# Side-chain choices for a minibinder against an RNA 2',3'-cyclic phosphodiesterase

The target was an RNA 2',3'-cyclic phosphodiesterase from Janthinobacterium, possibly a single domain of the protein.

Target sequence: MSPDTHCPRLFYALWPDAATRAALAAWQARLQGKPVRVDKLHLTLAFLGQRPASDLPALLAILAQLPARPMPLLFDHASHFTQLALAWAALAQPSPALLDLRAACMRSLAQQGLAPRFEHDRFTPHVTLARQAPPPASQDFAPIAWQADELVLVESLKSSGDYRIVASRKLT

The site lay mostly on strands and loops, mixing greasy side chains with several arginines. The binder had 69 residues in four helices, with helix 2 supplying much of the interface.

Starting binder: MKKPEIIAIEMNKLLKNDDDVHEFMNSFQYLVERYNVKNPDKLMEKAVEIFLKTGDQYEVLEELEKLLQ

Co-folded model of the target and the binder:
């Protein structure tokens, strides 16, 4: 029995389609540093950390019941966290639907006694593109329009560095 | 103190996985804004020191918050 199976490390995310992944990969080609693998690109809704497997039924119920519809997202520039050398794709403007979805997610988690400790107040929606990256050399990026319609619960497999989709919900 | 870019790379390597780096930066930035940290680079250097002792990013965040309170 593997440690990843008993206390999975989990997060909720919006999961990009193939066209959006290809567009993000084109941005990655213009950045320095170590690119995130294309199959791992995502917009995190909430980090959950390691959880006992007994939390999964509640986390799956929250996934199924969150009030969410497909939403348009527009990435129009790259941003940078100097303290940890990360480059990431940033949204053009606040997405009220996305902010509402994040708030509903955090509220549902809190109601179940599952709220993550360092997540509850701050949300800056983004897609991490590269690690160990200097600031972007330019902002000459073709904007990416993404009709986000897949909400997922993901396990991060620490031993392999892979993601496993625990559950997926198509937004309609 | 090491140069900030060296500290950033060092912490990035210690965290290893993409999601660990992403989650830690989110929580670190939360602490910087919540406690109005004047020198985030120095706080990240402290984070490296704690991580080298504990190997646990969540313990790092707890210890950093104690220092900031």
């Amino acid at each position: 029995m593997s440690p990843d199976t008993h206390c999975p490390r989990l997060f909720y995310a919006l999961w990009p389609d193939a066209a959006t992944r290809a567009a993000l990969a084109a941005w990655q080609a213009r950045l320095q540093g170590k690119p995130v693998r294309v199959d791992k690109l995502h917009l995190t809704l909430a980090f959950l950390g390691q959880r006992p497997a007994s939390d999964l039924p509640a986390l799956l119920a929250i996934l199924a019941q969150l009030p969410a519809r497909p939403m348009p997202l527009l990435f129009d520039h790259a941003s940078h966290f100097t303290q940890l050398a990360l480059a990431w794709a940033a949204l053009a403007q606040p997405s009220p639907a996305l902010l509402d979805l994040r708030a509903a997610c955090m509220r549902s988690l809190a109601q179940q006694g599952l709220a993550p400790r360092f997540e509850h107040d701050r949300f800056t929606p983004h897609v991490t593109l590269a690690r160990q990256a200097p600031p972007p050399a330019s902002q000459d990026f073709a904007p990416i329009a993404w009709q986000a319609d897949e909400l997922v619960l993901v396990e991060s497999l620490k031993s392999s560095g892979d993601y496993r989709i625990v559950a997926s919900r198509k937004l309609t | 103190m090491k140069k900030p870019e060296i500290i950033a790379i060092e912490m990035n390597k210690l965290l290893k996985n993409d999601d660990d780096v992403h989650e830690f930066m989110n929580s670190f930035q939360y602490l910087v804004e919540r406690y109005n940290v004047k020198n985030p680079d120095k706080l990240m250097e402290k984070a490296v020191e704690i991580f080298l002792k504990t190997g646990d990013q969540y313990e790092v965040l707890e210890e950093l918050e104690k220092l900031l309170q």

Nothing here was measured: the structures were computed, and every statement about binding was inferred from them. Substitutions were always in the binder, and each variant was compared with its parent, the best design up to that point.

## Helix 2 and its flanking contacts

The first variant combined D20→W and M25→W in helix 2. D20 had formed a salt bridge with target R9, while M25 lay against target F81 and L86. My guess from the prediction was much weaker binding. W20 reached target F11, F47, S156 and Y163, and W25 met F81, Q83 and L84, but the binder shifted and its A8 and M11 lost their contacts. Two bulky rings probably could not fit without disturbing helix 1.

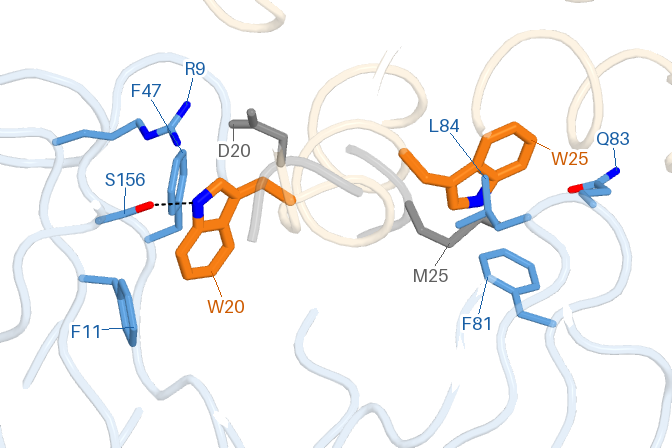
D20→W and M25→W near target R9, F47 and F81, with old side chains gray, new ones orange and target residues blue. Dashes in these pictures mark polar contacts in a single prediction; the description keeps to bonds found in a majority of the models.

Next came M11→V and D19→I. M11 had touched target L84; D19 had paired with target R9, hydrogen-bonded to S156 and rested on Y163. The computed verdict was a large loss. No reliable binding arrangement emerged, so I could not tell whether the shorter reach at 11, the missing charge at 19 or both mattered.

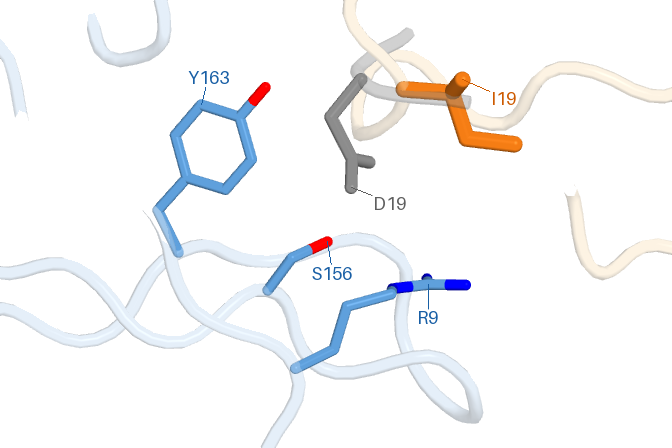
D19→I beside target R9, S156 and Y163.

Q29→W and P40→S replaced a helix 2 glutamine lying on target F81 and a helix 3 proline touching target Q83. Relative to the parent, this was predicted to be a far poorer binder. Its placement was uncertain. Tryptophan may have crowded the interface, or losing the rigid proline may have loosened the start of helix 3.

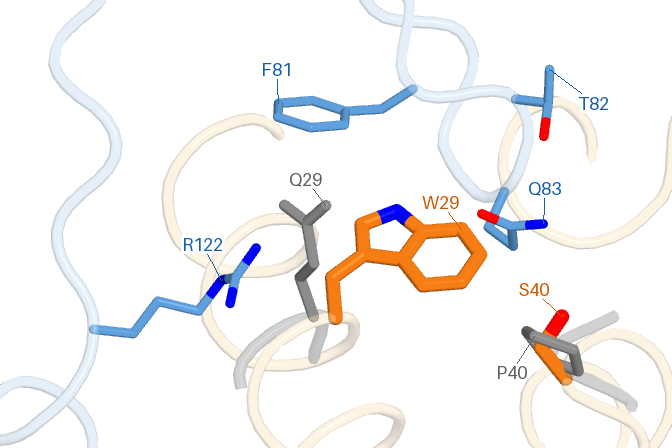
Q29→W and P40→S near target F81 and Q83, with the variant laid onto the parent's pose.

N12→G removed a helix 1 side chain that hydrogen-bonded to the backbone of target L84 and leaned on R131 and Q132. Modelled binding deteriorated sharply. G12 made a backbone hydrogen bond to target R131, but binder L15 and P40 let go of target L84 and Q83. This lone substitution suggested that the asparagine was an anchor, although glycine also tends to destabilize helices.

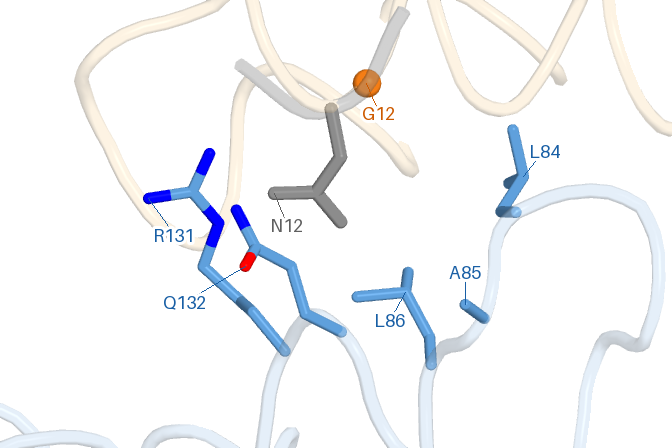
N12→G among target L84, R131 and Q132.

A8→E came with Y30→L. A8, in helix 1, had sat against target Q83 and L84, and Y30, in helix 2, against target F118, H120 and D121. In the calculations, the pair appeared to compromise binding badly. There was no dependable complex to inspect. A charge beside a leucine and the loss of a broad aromatic face were both plausible costs.

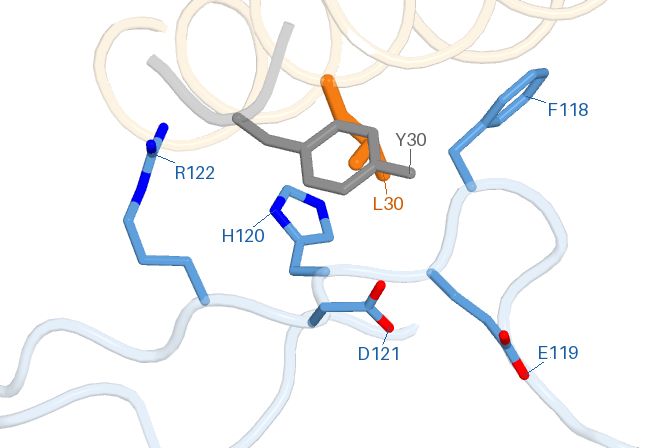
Y30→L beside target F118, H120 and D121.

D18→V and E65→S replaced two acids: D18 in helix 2 had bridged to target K40 and R131, and E65 in helix 4 to target R117. Predicted recognition was much poorer than in the parent. The binder found no convincing position, perhaps because neither replacement could pair with those positive charges.

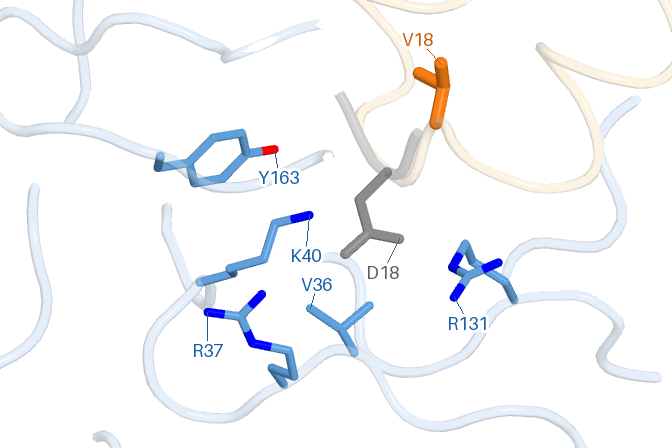
D18→V near target K40 and R131.

## The arginine-bearing edges of the site

N26→D was paired with E65→K. N26, in helix 2, had touched target F47 and hydrogen-bonded to E119, while E65 held its salt bridge to target R117. I read the prediction as essentially unchanged binding. D26 now paired with target R122, and K65 lay against F118. The bridge from position 65 therefore looked replaceable, which cast suspicion on D18→V in the previous variant without proving it responsible.

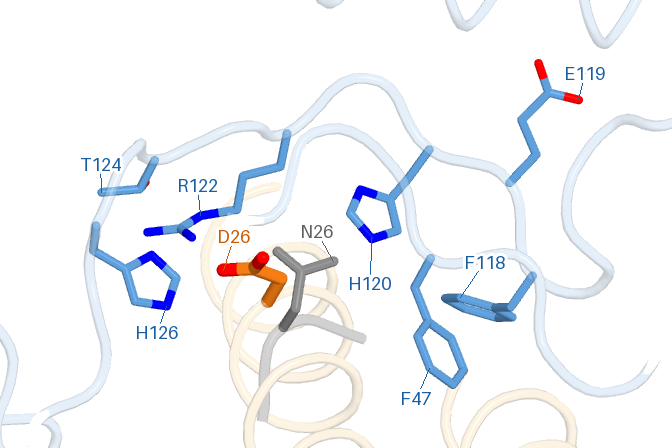
N26→D near target F47, E119 and R122.

N17→K and D19→F changed neighboring positions. N17, in a binder loop, had only grazed target R9, R131, K158 and G161; D19 had engaged target R9, S156 and Y163. The model's verdict was a heavy loss. With no trustworthy pose, I could only speculate that lysine was repelled by the basic surroundings, or that phenylalanine was too large.

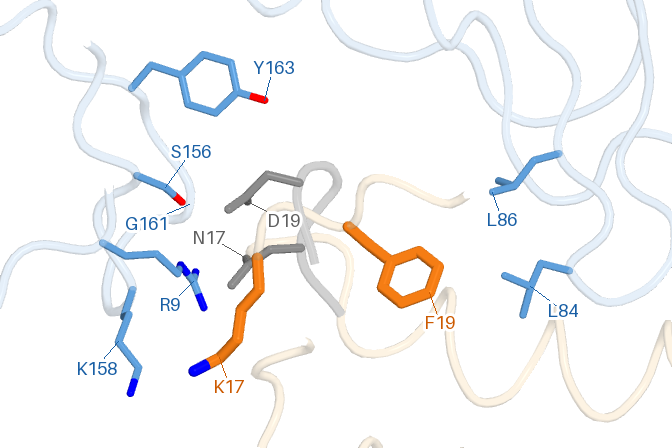
N17→K and D19→F near target R9, S156, K158 and Y163.

N26→S and Q29→S shortened two helix 2 side chains, the first contacting target F47 and E119, the second target F81. The result was predicted to bind about as well as the parent. S26 preserved both interactions, while S29 merely brushed target F81 and H120. A hydroxyl apparently sufficed at 26, and glutamine's packing at 29 seemed to matter little.

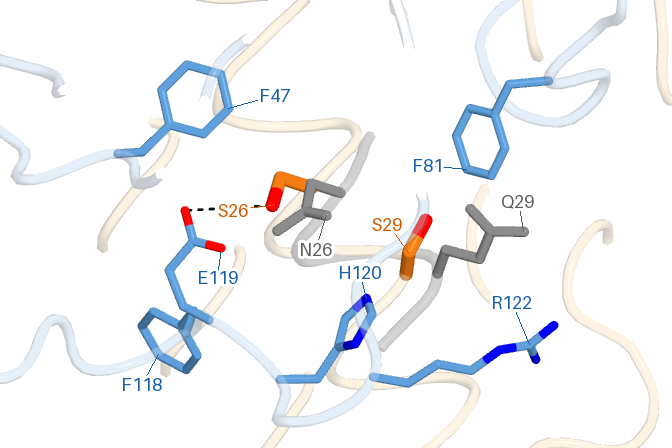
N26→S and Q29→S near target F47, F81 and E119.

M11→Q and D20→L altered the residues that touched target L84 and paired with target R9, respectively. Computed binding fell steeply. The binder adopted a different pose, with Q11 making no lasting contact and L20 against target W88, T124 and H126. Losing a greasy contact and a salt bridge together probably left too little to specify the original orientation.

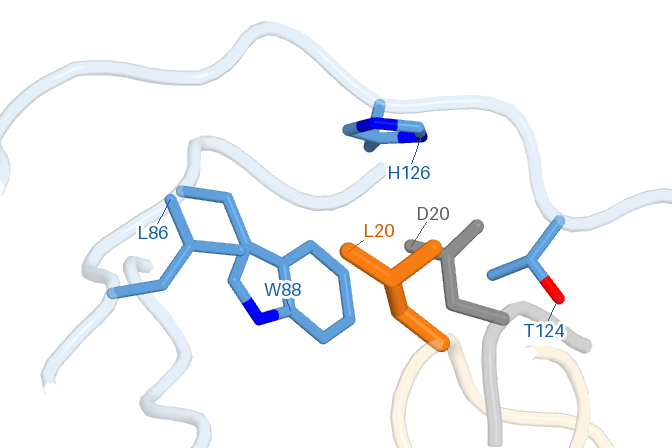
D20→L near target W88, T124 and H126, with the old binder laid onto the new pose.

E33→D shortened a helix 2 acid that both packed against target R122 and formed a salt bridge with it. In the model, this appeared neutral. D33 gave up the packing but kept the bridge, suggesting that the extra methylene contributed little.

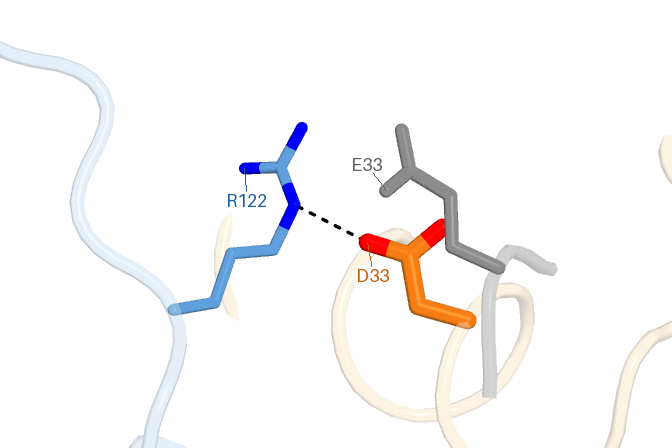
E33→D beside target R122.

## The surface around target F81, L84 and F47

M25→A, on its own, trimmed the methionine lying against target F81 and L86. Predicted recognition improved, and this variant became the parent. A25 still touched F81 but no longer reached L86. No new contact explained the gain; alanine may have relieved crowding and favored the helix, consistent with the poor showing of the variant containing W25.

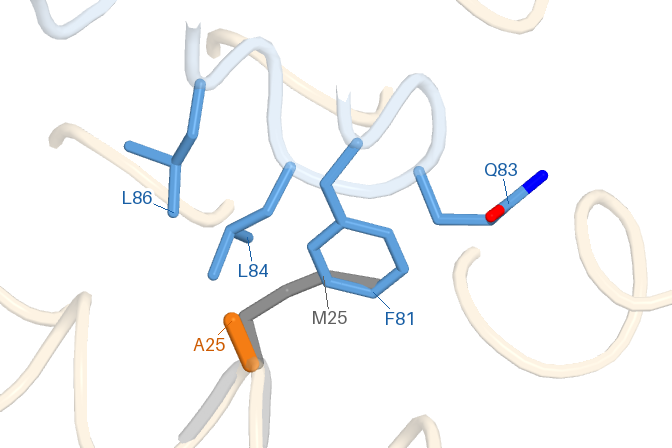
M25→A near target F81 and L86.

K13→H and H22→V followed. K13, in helix 1, had touched target Q132; H22, in helix 2, had rested on target F47 and H126 and hydrogen-bonded to the latter. My reading was that predicted binding stayed about level. H13 hardly reached Q132, V22 packed against target F47 and T128, and helix 1 shed some contacts. The histidine's hydrogen bond seemed dispensable when a compact side chain took its place.

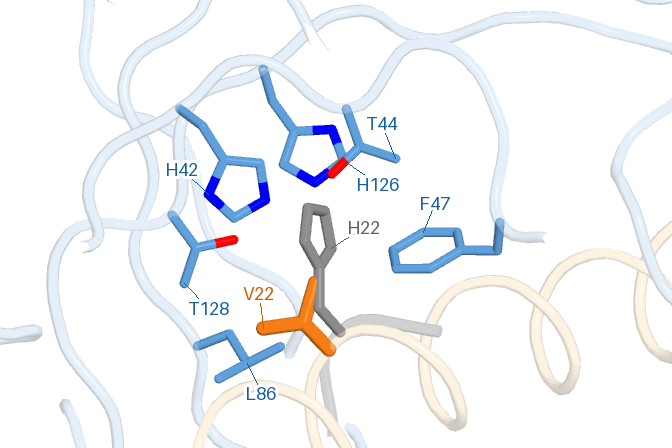
H22→V near target F47, H126 and T128.

A8→W and H22→Y enlarged the residue against target Q83 and L84 and the one against target F47 and H126. The computed verdict was a major loss. W8 added target F81, and Y22 left F47 for L86 and W88 while keeping H126. Meanwhile, binder I9, M11 and N12 each lost a contact, so the added bulk probably pried helix 1 out of position.

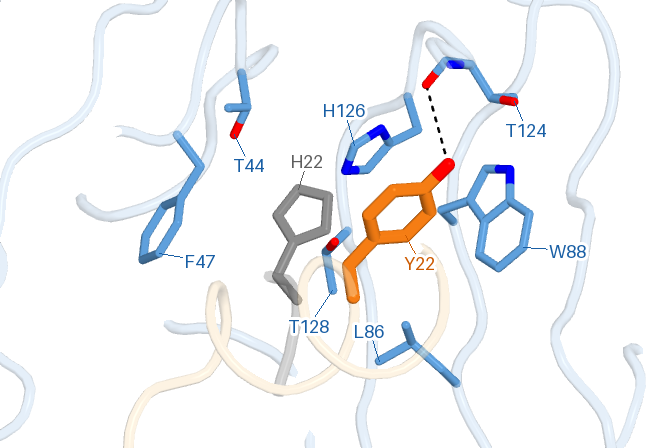
H22→Y near target F47, L86, W88 and H126.

A8→V and N26→Q were smaller enlargements, at the alanine on target Q83 and L84 and the asparagine contacting target F47 and E119. This was predicted to be a much poorer binder than the parent. V8 also touched target A85, and Q26 switched to H126 and the backbone of T124. Binder N12 lost its packing on target R131, and D19 its packing on S156. Even modest growth may have upset the fit, though neither substitution was isolated.

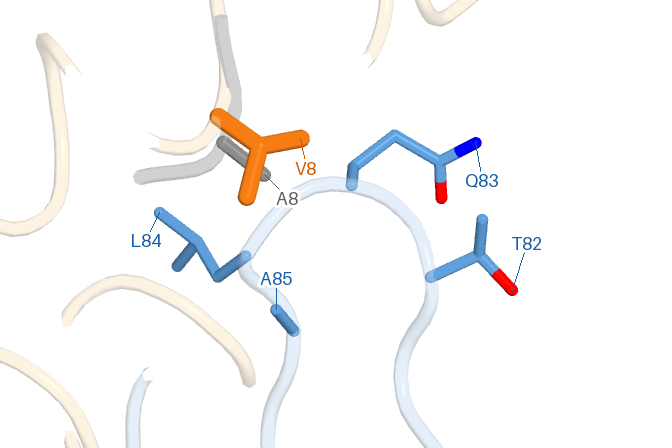
A8→V beside target Q83, L84 and A85.

H22→D came with Q57→S. H22 had contacted target F47 and H126, whereas Q57, in helix 4, had barely reached target R9. Modelled binding improved, and both substitutions joined A25 in the parent. D22 stayed against F47 and hydrogen-bonded to target T128, while S57 made no persistent contact. Binder L15 gained a backbone hydrogen bond to target R131, and F24 a contact with L84. A short acid plausibly suited this arginine-rich site, but the credit belonged to the pair.

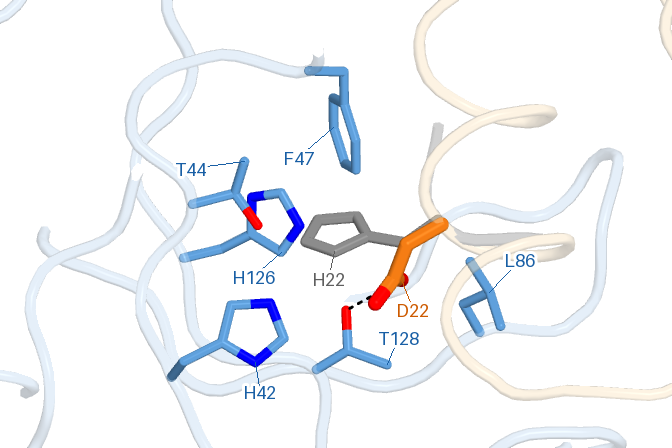
H22→D near target F47, H126 and T128.

## The middle and start of helix 2

F24→Q and N26→R replaced the ring now touching target L84 and the amide contacting target F47 and E119. The calculations suggested severely compromised binding. The complex could not be placed with confidence. Arginine may have been too long or too positive at 26, or losing F24 may have disturbed the binder's own packing.

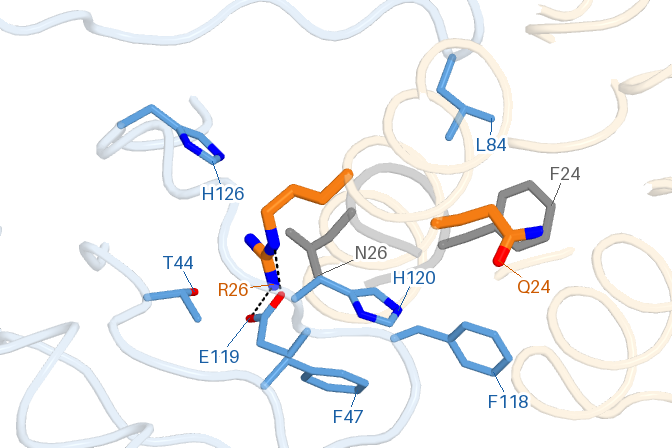
F24→Q and N26→R near target L84, F47 and E119.

D19→I returned, this time with V21→A. In this parent, D19 hydrogen-bonded to target S156 and touched Y163, with no bridge to R9, while V21 lay against target L84, L86 and R131. Predicted recognition improved, and both substitutions were kept. I19 packed against target F11, F47, S156 and Y163; A21 retained only R131, and binder F24 left target L84. Isoleucine probably suited that aromatic cluster, perhaps helped by a smaller neighbor. Its earlier appearance in a losing variant had involved M11→V and a different parent, so the effect of either difference remained unresolved.

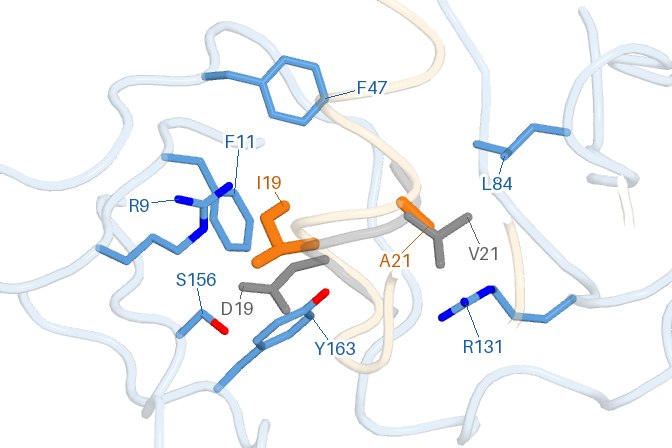
D19→I and V21→A near target F11, F47, R131 and Y163.

## What the target wanted from a binder

That last variant was the best overall, carrying D19→I, V21→A, H22→D, M25→A and Q57→S. It had a confidently modelled interface and was predicted to bind far better than the start.

Final binder: MKKPEIIAIEMNKLLKNDIDADEFANSFQYLVERYNVKNPDKLMEKAVEIFLKTGDSYEVLEELEKLLQ

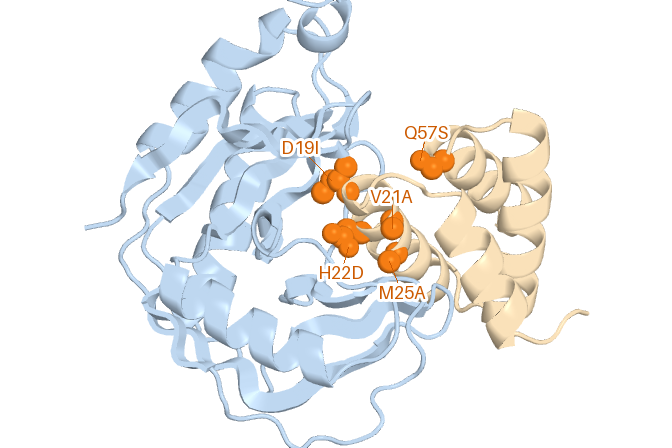
The final complex, with the target pale blue, the binder pale orange and side chains that differ from the start as orange spheres.

The predictions favored a compact face on helix 2: isoleucine at 19 against the target's aromatic cluster, alanines at 21 and 25, and aspartate at 22 hydrogen-bonding to target T128. Only A25 was shown to help by itself. They also favored keeping binder D18 paired with target K40 and R131, and binder D20 with target R9, although those acids were only replaced in pairs.

On helix 1, the favored arrangement was a small A8 and a greasy M11 against target L84, with N12 hydrogen-bonding to that loop's backbone. Binder positions 13, 29, 33 and 65 tolerated some change, and 26 accepted short polar side chains.

The main things to avoid were glycine at 12 and, on the evidence of paired substitutions, anything larger than alanine at 8, long side chains at 26, and bulky aromatics along the contact face of helix 2. Extra contacts from a large side chain repeatedly came with lost contacts elsewhere, and the predictions preferred a close fit of the whole binder.